Biochemist: The target is a death-on-curing family toxin of a type II toxin-antitoxin system, from Gammaproteobacteria.

Target sequence: MNYVLLSVDHVIAVHDYILDTHELQGFAGGKSLDGALGRVENRLNYGLIQDVYSLAASYAAAISQARCFNDGNKRTAFQVMDLLLELNNASMDWEIESVGQKIIMLAQTKIDEEEFANWLRKEATKRSS

Starting nanobody, numbered sequentially along the chain: QVQLVESGGGLVQPGGSLRLSCAASGFTNRPYALGWFRQDPGKEREFVAALNWKGDSTAYADSVKGRFTISRDNAKNTLYLQMNNPKPEDTAVYYCARIVGPILNPADYLKIYWGQGTQVTVSS

Structure prediction before any mutation:
């Protein structure tokens, strides 16, 4: 697998960019972004990432569920996922309300990574042809 | 698609000034940064300066700090590099760059879209 991956520093840069000036920057106490992204690497190492959509879903789940930042965890999860897809030649044209709802469901573990990845695959085919 | 068109290059005397412009089009609402690199023949491109498109953060190479200023005009979708007090070692082809993601540290850049370049020559 030859995916372009995102590091801790990449995720922090995205997070800092999307925050409003009055929101709390920085990390929530006792939370590790390194740990959250380590989950993605483990899934890659054990062959659980089938394609770029599984990879994107794994990043979105890791960031939204670990809640490593004081504010903006769901927005960061979306923007990191979107950036990952772009870097791996799989850019998406989102309907913002739809992706927002799915990110919320993923963060709340109402859907799992594979169900979220399947949704991404369906979205990717909507505008082809 | 991304298009970057540089202008404003040319001959400048040491101690003078020159302003480079980069007209950028094909933007999306995705987070990104814009920057300037430069290149001597036979060498890799060298980072000069970058800003995120929000305009609230900038980064500069040590060799240009205090002399060059990166800025933007959001209404014109234009990036600038103001080159004050240029030195002979600033002679290079200068490239406008769009950096995928709002990343300012060149060690972390993942993908860059390049302009065509504009020659700057600082004659002593």
């Amino acid at each position: 697998m030859n995916y372009v991956l995102l590091s801790v520093d990449h995720v922090i840069a995205v997070h800092d960019y999307i925050l409003d000036t009055h929101e709390l920057q920085g990390f929530a106490g006792g939370k590790s972004l390194d740990g959250a992204l380590g989950r993605v690497e483990n899934r890659l190492n054990y062959g659980l990432i089938q394609d770029v959509y599984s990879l994107a879903a794994s990043y979105a789940a890791a960031i939204s569920q670990a809640r490593c930042f004081n504010d903006g965890n769901k927005r960061t999860a979306f923007q990191v996922m979107d950036l990952l897809l772009e870097l791996n030649n799989a850019s998406m044209d989102w309907e913002i309300e739809s992706v927002g709802q799915k990110i919320i469901m993923l963060a709340q573990t109402k859907i799992d990574e594979e169900e979220f990845a399947n949704w991404l695959r369906k979205e990717a085919t909507k505008r082809s042809s | 698609q991304v298009q970057l068109v540089e202008s404003g290059g040319g001959l400048v005397q040491p101690g003078g000034s020159l302003r480079l412009s980069c007209a950028a089009s094909g933007f999306t609402n995705r987070p990104y940064a814009l920057g300037w690199f430069r290149q001597d023949p036979g060498k890799e491109r060298e980072f000069v300066a970058a800003l995120n498109w929000k305009g609230d953060s900038t980064a500069y190479a040590d060799s240009v700090k205090g002399r060059f200023t990166i800025s933007r005009d959001n209404a014109k979708n234009t990036l600038y590099l103001q080159m004050n007090n240029p030195k002979p070692e600033d002679t290079a082809v200068y490239y406008c760059a769009r950096i995928v993601g709002p990343i300012l540290n060149p060690a972390d850049y993942l993908k860059i879209y390049w302009g065509q370049g504009t020659q700057v020559t600082v004659s002593s």

Structural biologist: Every structure and every effect on binding here is computed, not measured.

Biochemist: The binder's Pro102, in CDR3, rests against the target's Val14 and Tyr17. What would you expect from P102Y?

Structural biologist: Expect weaker binding, likely. The model finds no convincing placement for this design. Tyrosine may be too bulky against that helix, and it gives up proline's backbone constraint.

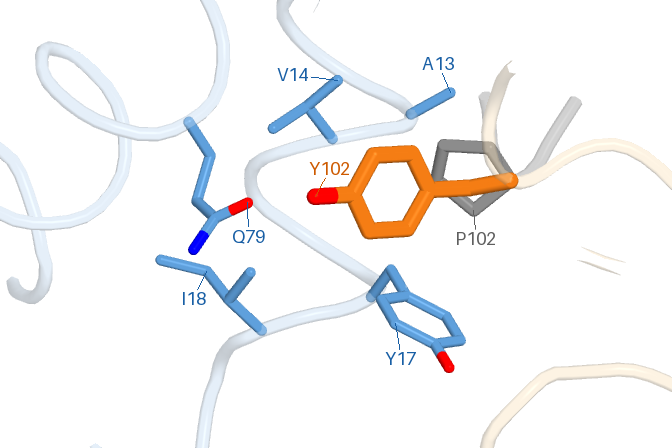
P102Y near target Val14 and Tyr17, with the old side chain gray, the new one orange and target residues blue. Only one of the repeated predictions is pictured each time, with dashes for its possible hydrogen bonds; only those that persist from model to model count as bonds in the text.

Biochemist: Val100, also in CDR3, touches the target's Glu86 and Leu87. Is binding lost with V100H?

Structural biologist: Yes, predicted binding declines sharply, and the pose becomes uncertain. A polar ring probably fits poorly where a small nonpolar group meets Leu87.

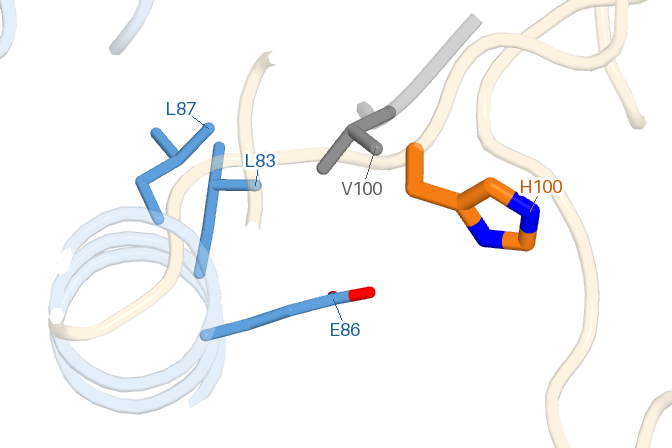
V100H, overlaid on the earlier design's pose, with target Leu83, Glu86 and Leu87.

Biochemist: The binder's Tyr32, in CDR1, only grazes target Tyr17. Does binding rise after Y32F?

Structural biologist: No, it falls steeply in the prediction, with no reliable pose. So faint a contact doesn't explain that. The hydroxyl might support the binder's own loops.

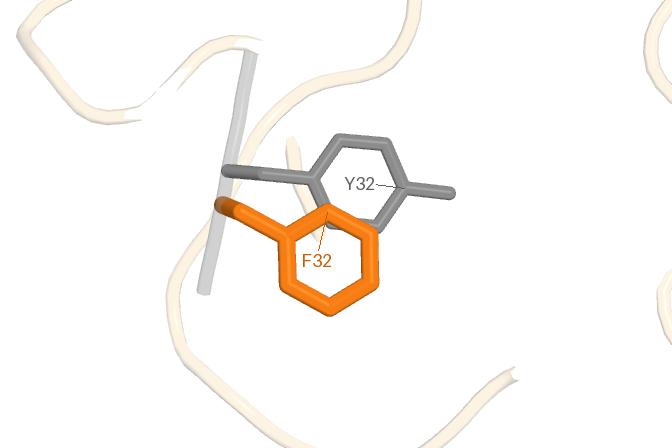
Y32F, with no target residue close enough to be drawn.

Biochemist: Suppose we introduce V100I, where valine meets the target's Glu86 and Leu87. What happens to binding?

Structural biologist: It would probably weaken a great deal. The model cannot settle on a complex. Isoleucine adds just one carbon, so shape may matter here as well as hydrophobicity.

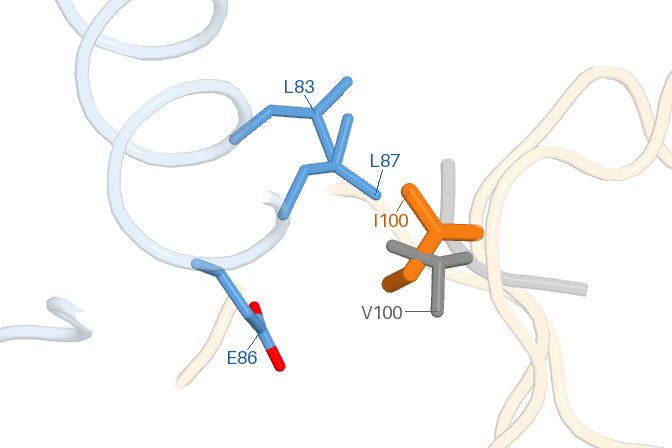
V100I beside target Leu83, Glu86 and Leu87.

Biochemist: Pro31 in CDR1 lies against the target's Tyr17 and Gln79. Is binding impaired by P31E?

Structural biologist: Yes, badly impaired in the prediction, and no trustworthy pose emerges. Glutamate replaces a rigid ring with a flexible, charged chain, which may loosen the loop and cover Tyr17 poorly.

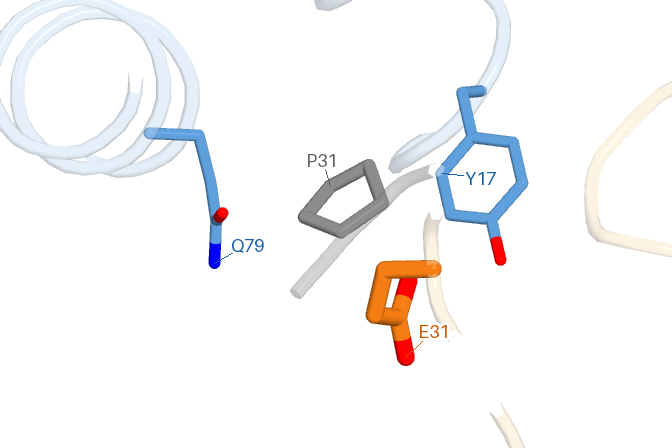
P31E, overlaid on the earlier design's pose, with target Tyr17 and Gln79.

Biochemist: What would you expect from V100P, at that same valine against the target's Glu86 and Leu87?

Structural biologist: Expect stronger binding, probably, so this becomes the working design. Proline keeps both contacts. Elsewhere, the binder's Arg30 gains a hydrogen bond to target Ser91, and its Lys111 now touches Leu87. The compact ring plausibly steadies CDR3 without crowding the helix.

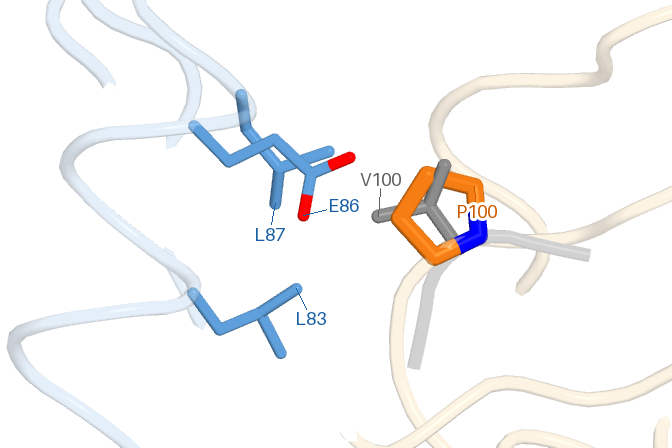
V100P beside target Leu83, Glu86 and Leu87.

Biochemist: Asn52 in CDR2 sits against target Tyr17. Is binding lost with N52L?

Structural biologist: Yes, computed binding drops heavily, leaving no dependable pose. Leucine is similar in size, but lacks an amide whose hydrogen bonds might hold CDR2 in shape.

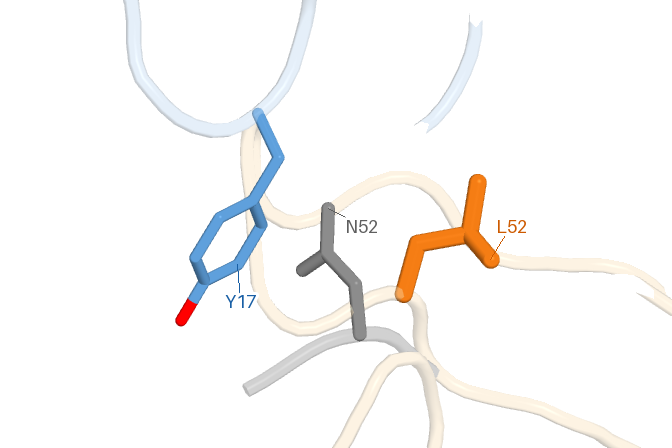
N52L, overlaid on the earlier design's pose, with target Tyr17.

Biochemist: Does binding rise after P102W, replacing the proline on the target's Val14 and Tyr17?

Structural biologist: No, it is predicted to fall a long way, and the docking is unreliable. As with tyrosine, a large aromatic ring seems a poor substitute for proline here.

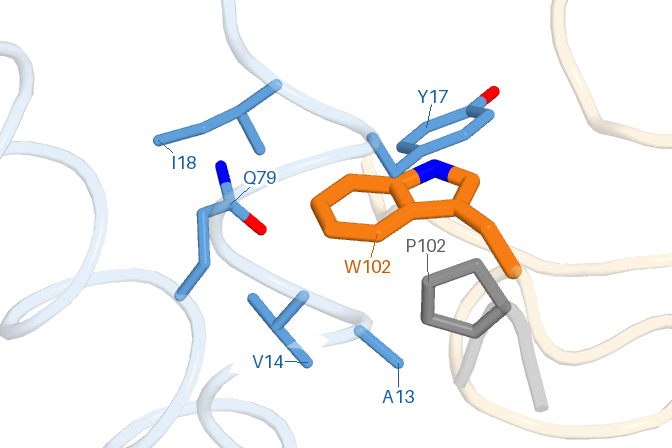
P102W among target Ala13, Val14, Tyr17, Ile18 and Gln79.

Biochemist: Asp108 in CDR3 lies near the target's Asp9, and its backbone hydrogen-bonds to His10. Suppose we introduce D108L. What happens?

Structural biologist: Binding would likely improve, and the mutation joins V100P in the working design. Leucine keeps the backbone bond and nestles against Asp9 and His10. The binder's Ile103 also reaches target Ala13, though Arg30 loses its bond to Ser91. The gain probably comes from replacing repulsion between two negative charges with packing.

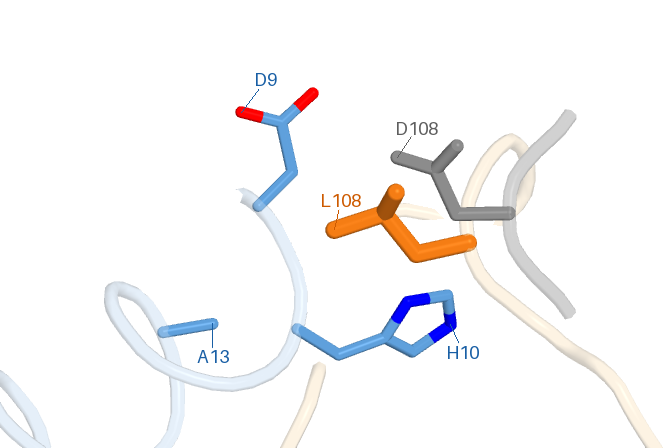
D108L beside target Asp9, His10 and Ala13.

Biochemist: Pro100 touches the target's Glu86 and Leu87, while Leu108 covers Asp9 and His10. Is binding impaired by P100L and L108D together?

Structural biologist: Yes, impaired in the model. Leu100 adds target Leu83, but Asp108 hardly meets His10. Despite new hydrogen bonds elsewhere, the binder's Ile103, Leu110 and Lys111 lose contact with Ala13, Val4 and Leu87, respectively. That lost packing may be the cost, though this design can't separate the two mutations.

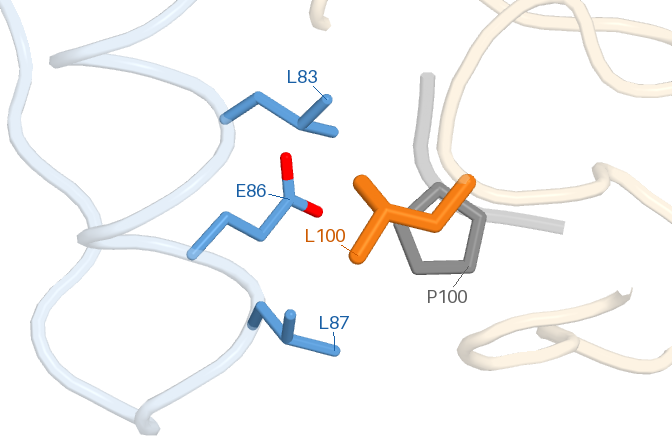
P100L beside target Leu83, Glu86 and Leu87.

Biochemist: Lys54 in CDR2 contacts target Tyr17, and Ile103 in CDR3 contacts His10 and Ala13. What would you expect from K54H with I103F?

Structural biologist: Expect stronger binding, probably, and both enter the working design. His54 only brushes Tyr17, whereas Phe103 keeps its partners and adds Val14 and Leu83. Filling a hydrophobic patch between helices is a plausible explanation, but neither mutation appears alone, so neither can take the credit.

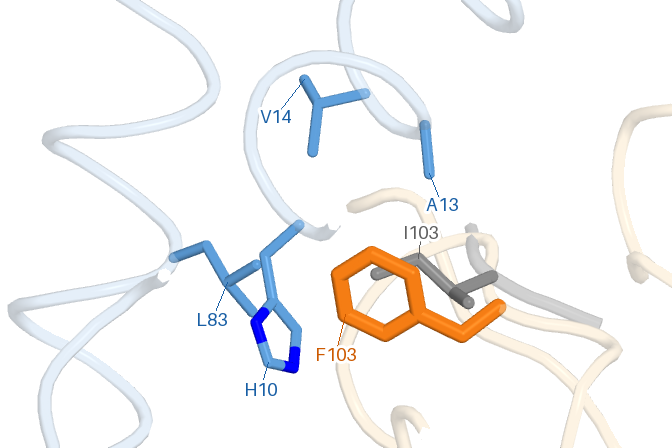
I103F among target His10, Ala13, Val14 and Leu83.

Biochemist: Arg30 in CDR1 lies along target Asp82, forms a salt bridge with it, and hydrogen-bonds to the Met92 backbone. Is binding lost with R30N?

Structural biologist: Yes, predicted binding declines. Asparagine still touches Asp82, but the salt bridge and hydrogen bond are gone. It is presumably too short to span the site, and it has no charge to complement the acid.

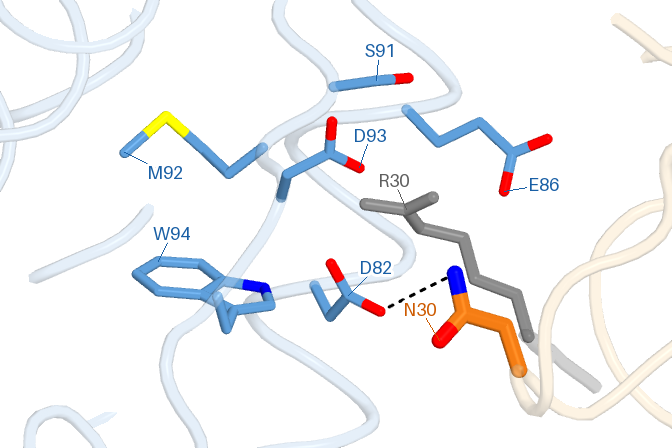
R30N near target Asp82, Glu86, Ser91 and Met92.

Biochemist: Does binding rise after P100L alone, replacing the proline on the target's Glu86 and Leu87?

Structural biologist: No, it falls in the prediction. Leucine again reaches Leu83, the binder's Arg30 gains a salt bridge to Glu86, and His54 settles on Tyr17. But binder Leu110 leaves Val4, and Lys111 loses both Leu87 and a hydrogen bond to Asn89. Extra bulk or lost rigidity may shift the far end of CDR3.

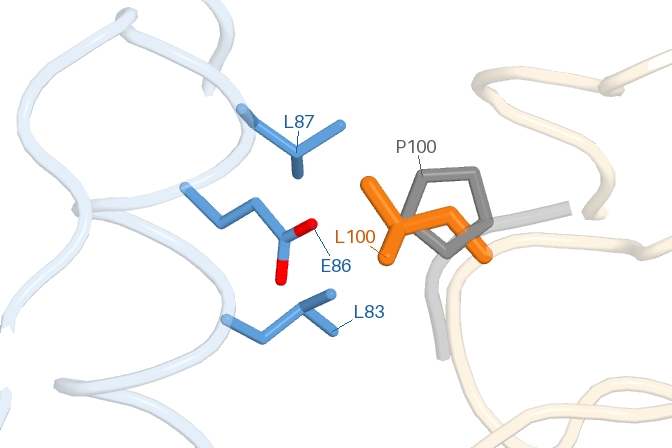
P100L beside target Leu83, Glu86 and Leu87.

Biochemist: Suppose we introduce P102L, at the proline touching the target's Val14 and Tyr17. What happens to binding?

Structural biologist: It would probably weaken greatly. Leucine keeps Tyr17 but loses Val14. In CDR1, Arg30 stops packing against target Asp82, and Pro31 leaves Tyr17. Even a nonaromatic replacement fares poorly, suggesting that proline's compact, rigid shape helps seat the binder.

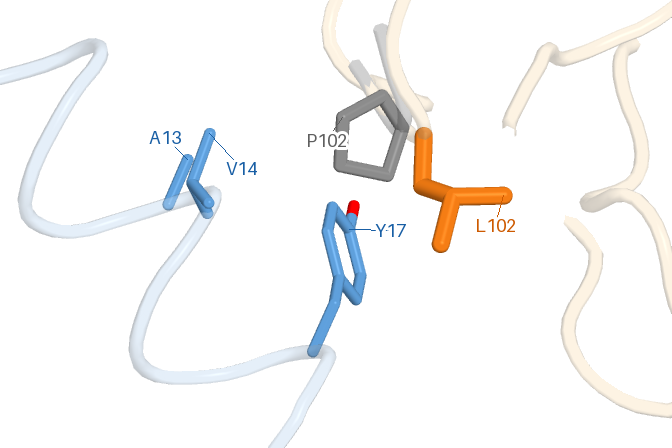
P102L beside target Ala13, Val14 and Tyr17.

Biochemist: The binder's Leu108 covers the target's Asp9 and His10, with a backbone hydrogen bond to His10. Is binding impaired by L108G?

Structural biologist: Yes, the prediction has it impaired. The backbone bond survives but the packing disappears, even as the binder's His54 meets Tyr17 and Tyr113 hydrogen-bonds to Glu86. Glycine is uncharged too, so leucine probably does more than remove repulsion, whether by covering the helix or limiting flexibility.

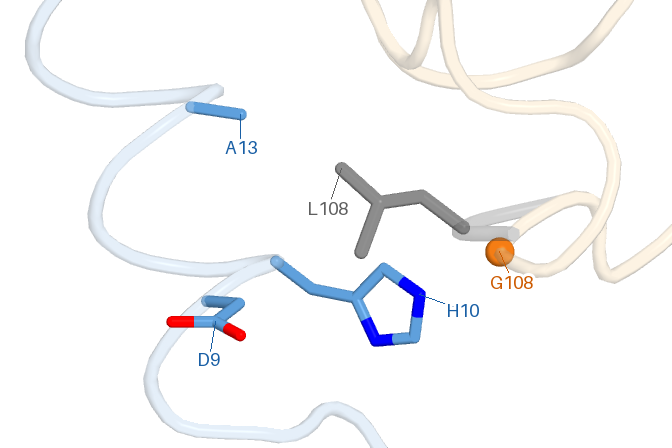
L108G beside target Asp9, His10 and Ala13.

Biochemist: Which design comes out best overall?

Structural biologist: The one carrying K54H, V100P, I103F and D108L. It is predicted to bind far better than the starting nanobody, with a confidently modelled interface.

Its sequence: QVQLVESGGGLVQPGGSLRLSCAASGFTNRPYALGWFRQDPGKEREFVAALNWHGDSTAYADSVKGRFTISRDNAKNTLYLQMNNPKPEDTAVYYCARIPGPFLNPALYLKIYWGQGTQVTVSS

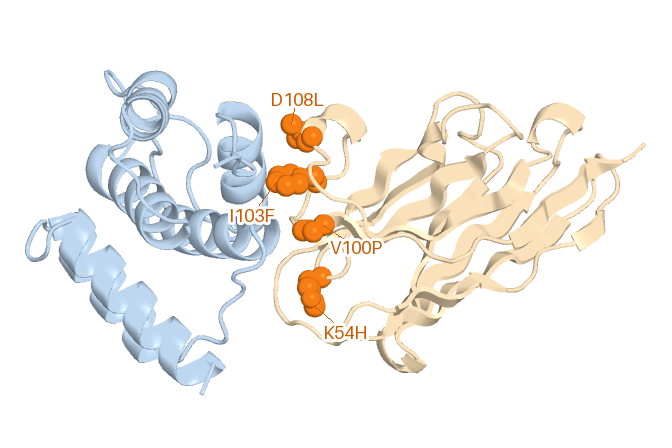
The whole final complex, with the target pale blue, the binder pale orange and side chains that differ from the start as orange spheres.

Biochemist: What does this target want from a binder?

Structural biologist: The predictions favor a firmly shaped, largely nonpolar CDR3 lying across the target's helices. That means proline at 100 against Glu86 and Leu87, proline at 102 against Val14 and Tyr17, and leucine at 108 over Asp9 and His10. Phe103 reaches between the helices, though it is favored only in company with His54, and Leu110 covers the target's Val4, His10 and Leu87.

Around that core, the predictions favor a long, positive side chain at 30, where arginine pairs with target Asp82. The binder's Arg98 also pairs with Glu86, and Lys111 bonds to Asn89, though neither is varied. Keep the binder's Pro31, Tyr32 and Asn52 near target Tyr17. Avoid larger side chains at 100 and 102, glutamate at 31, and aspartate or glycine at 108, and don't assume that a conservative swap is harmless.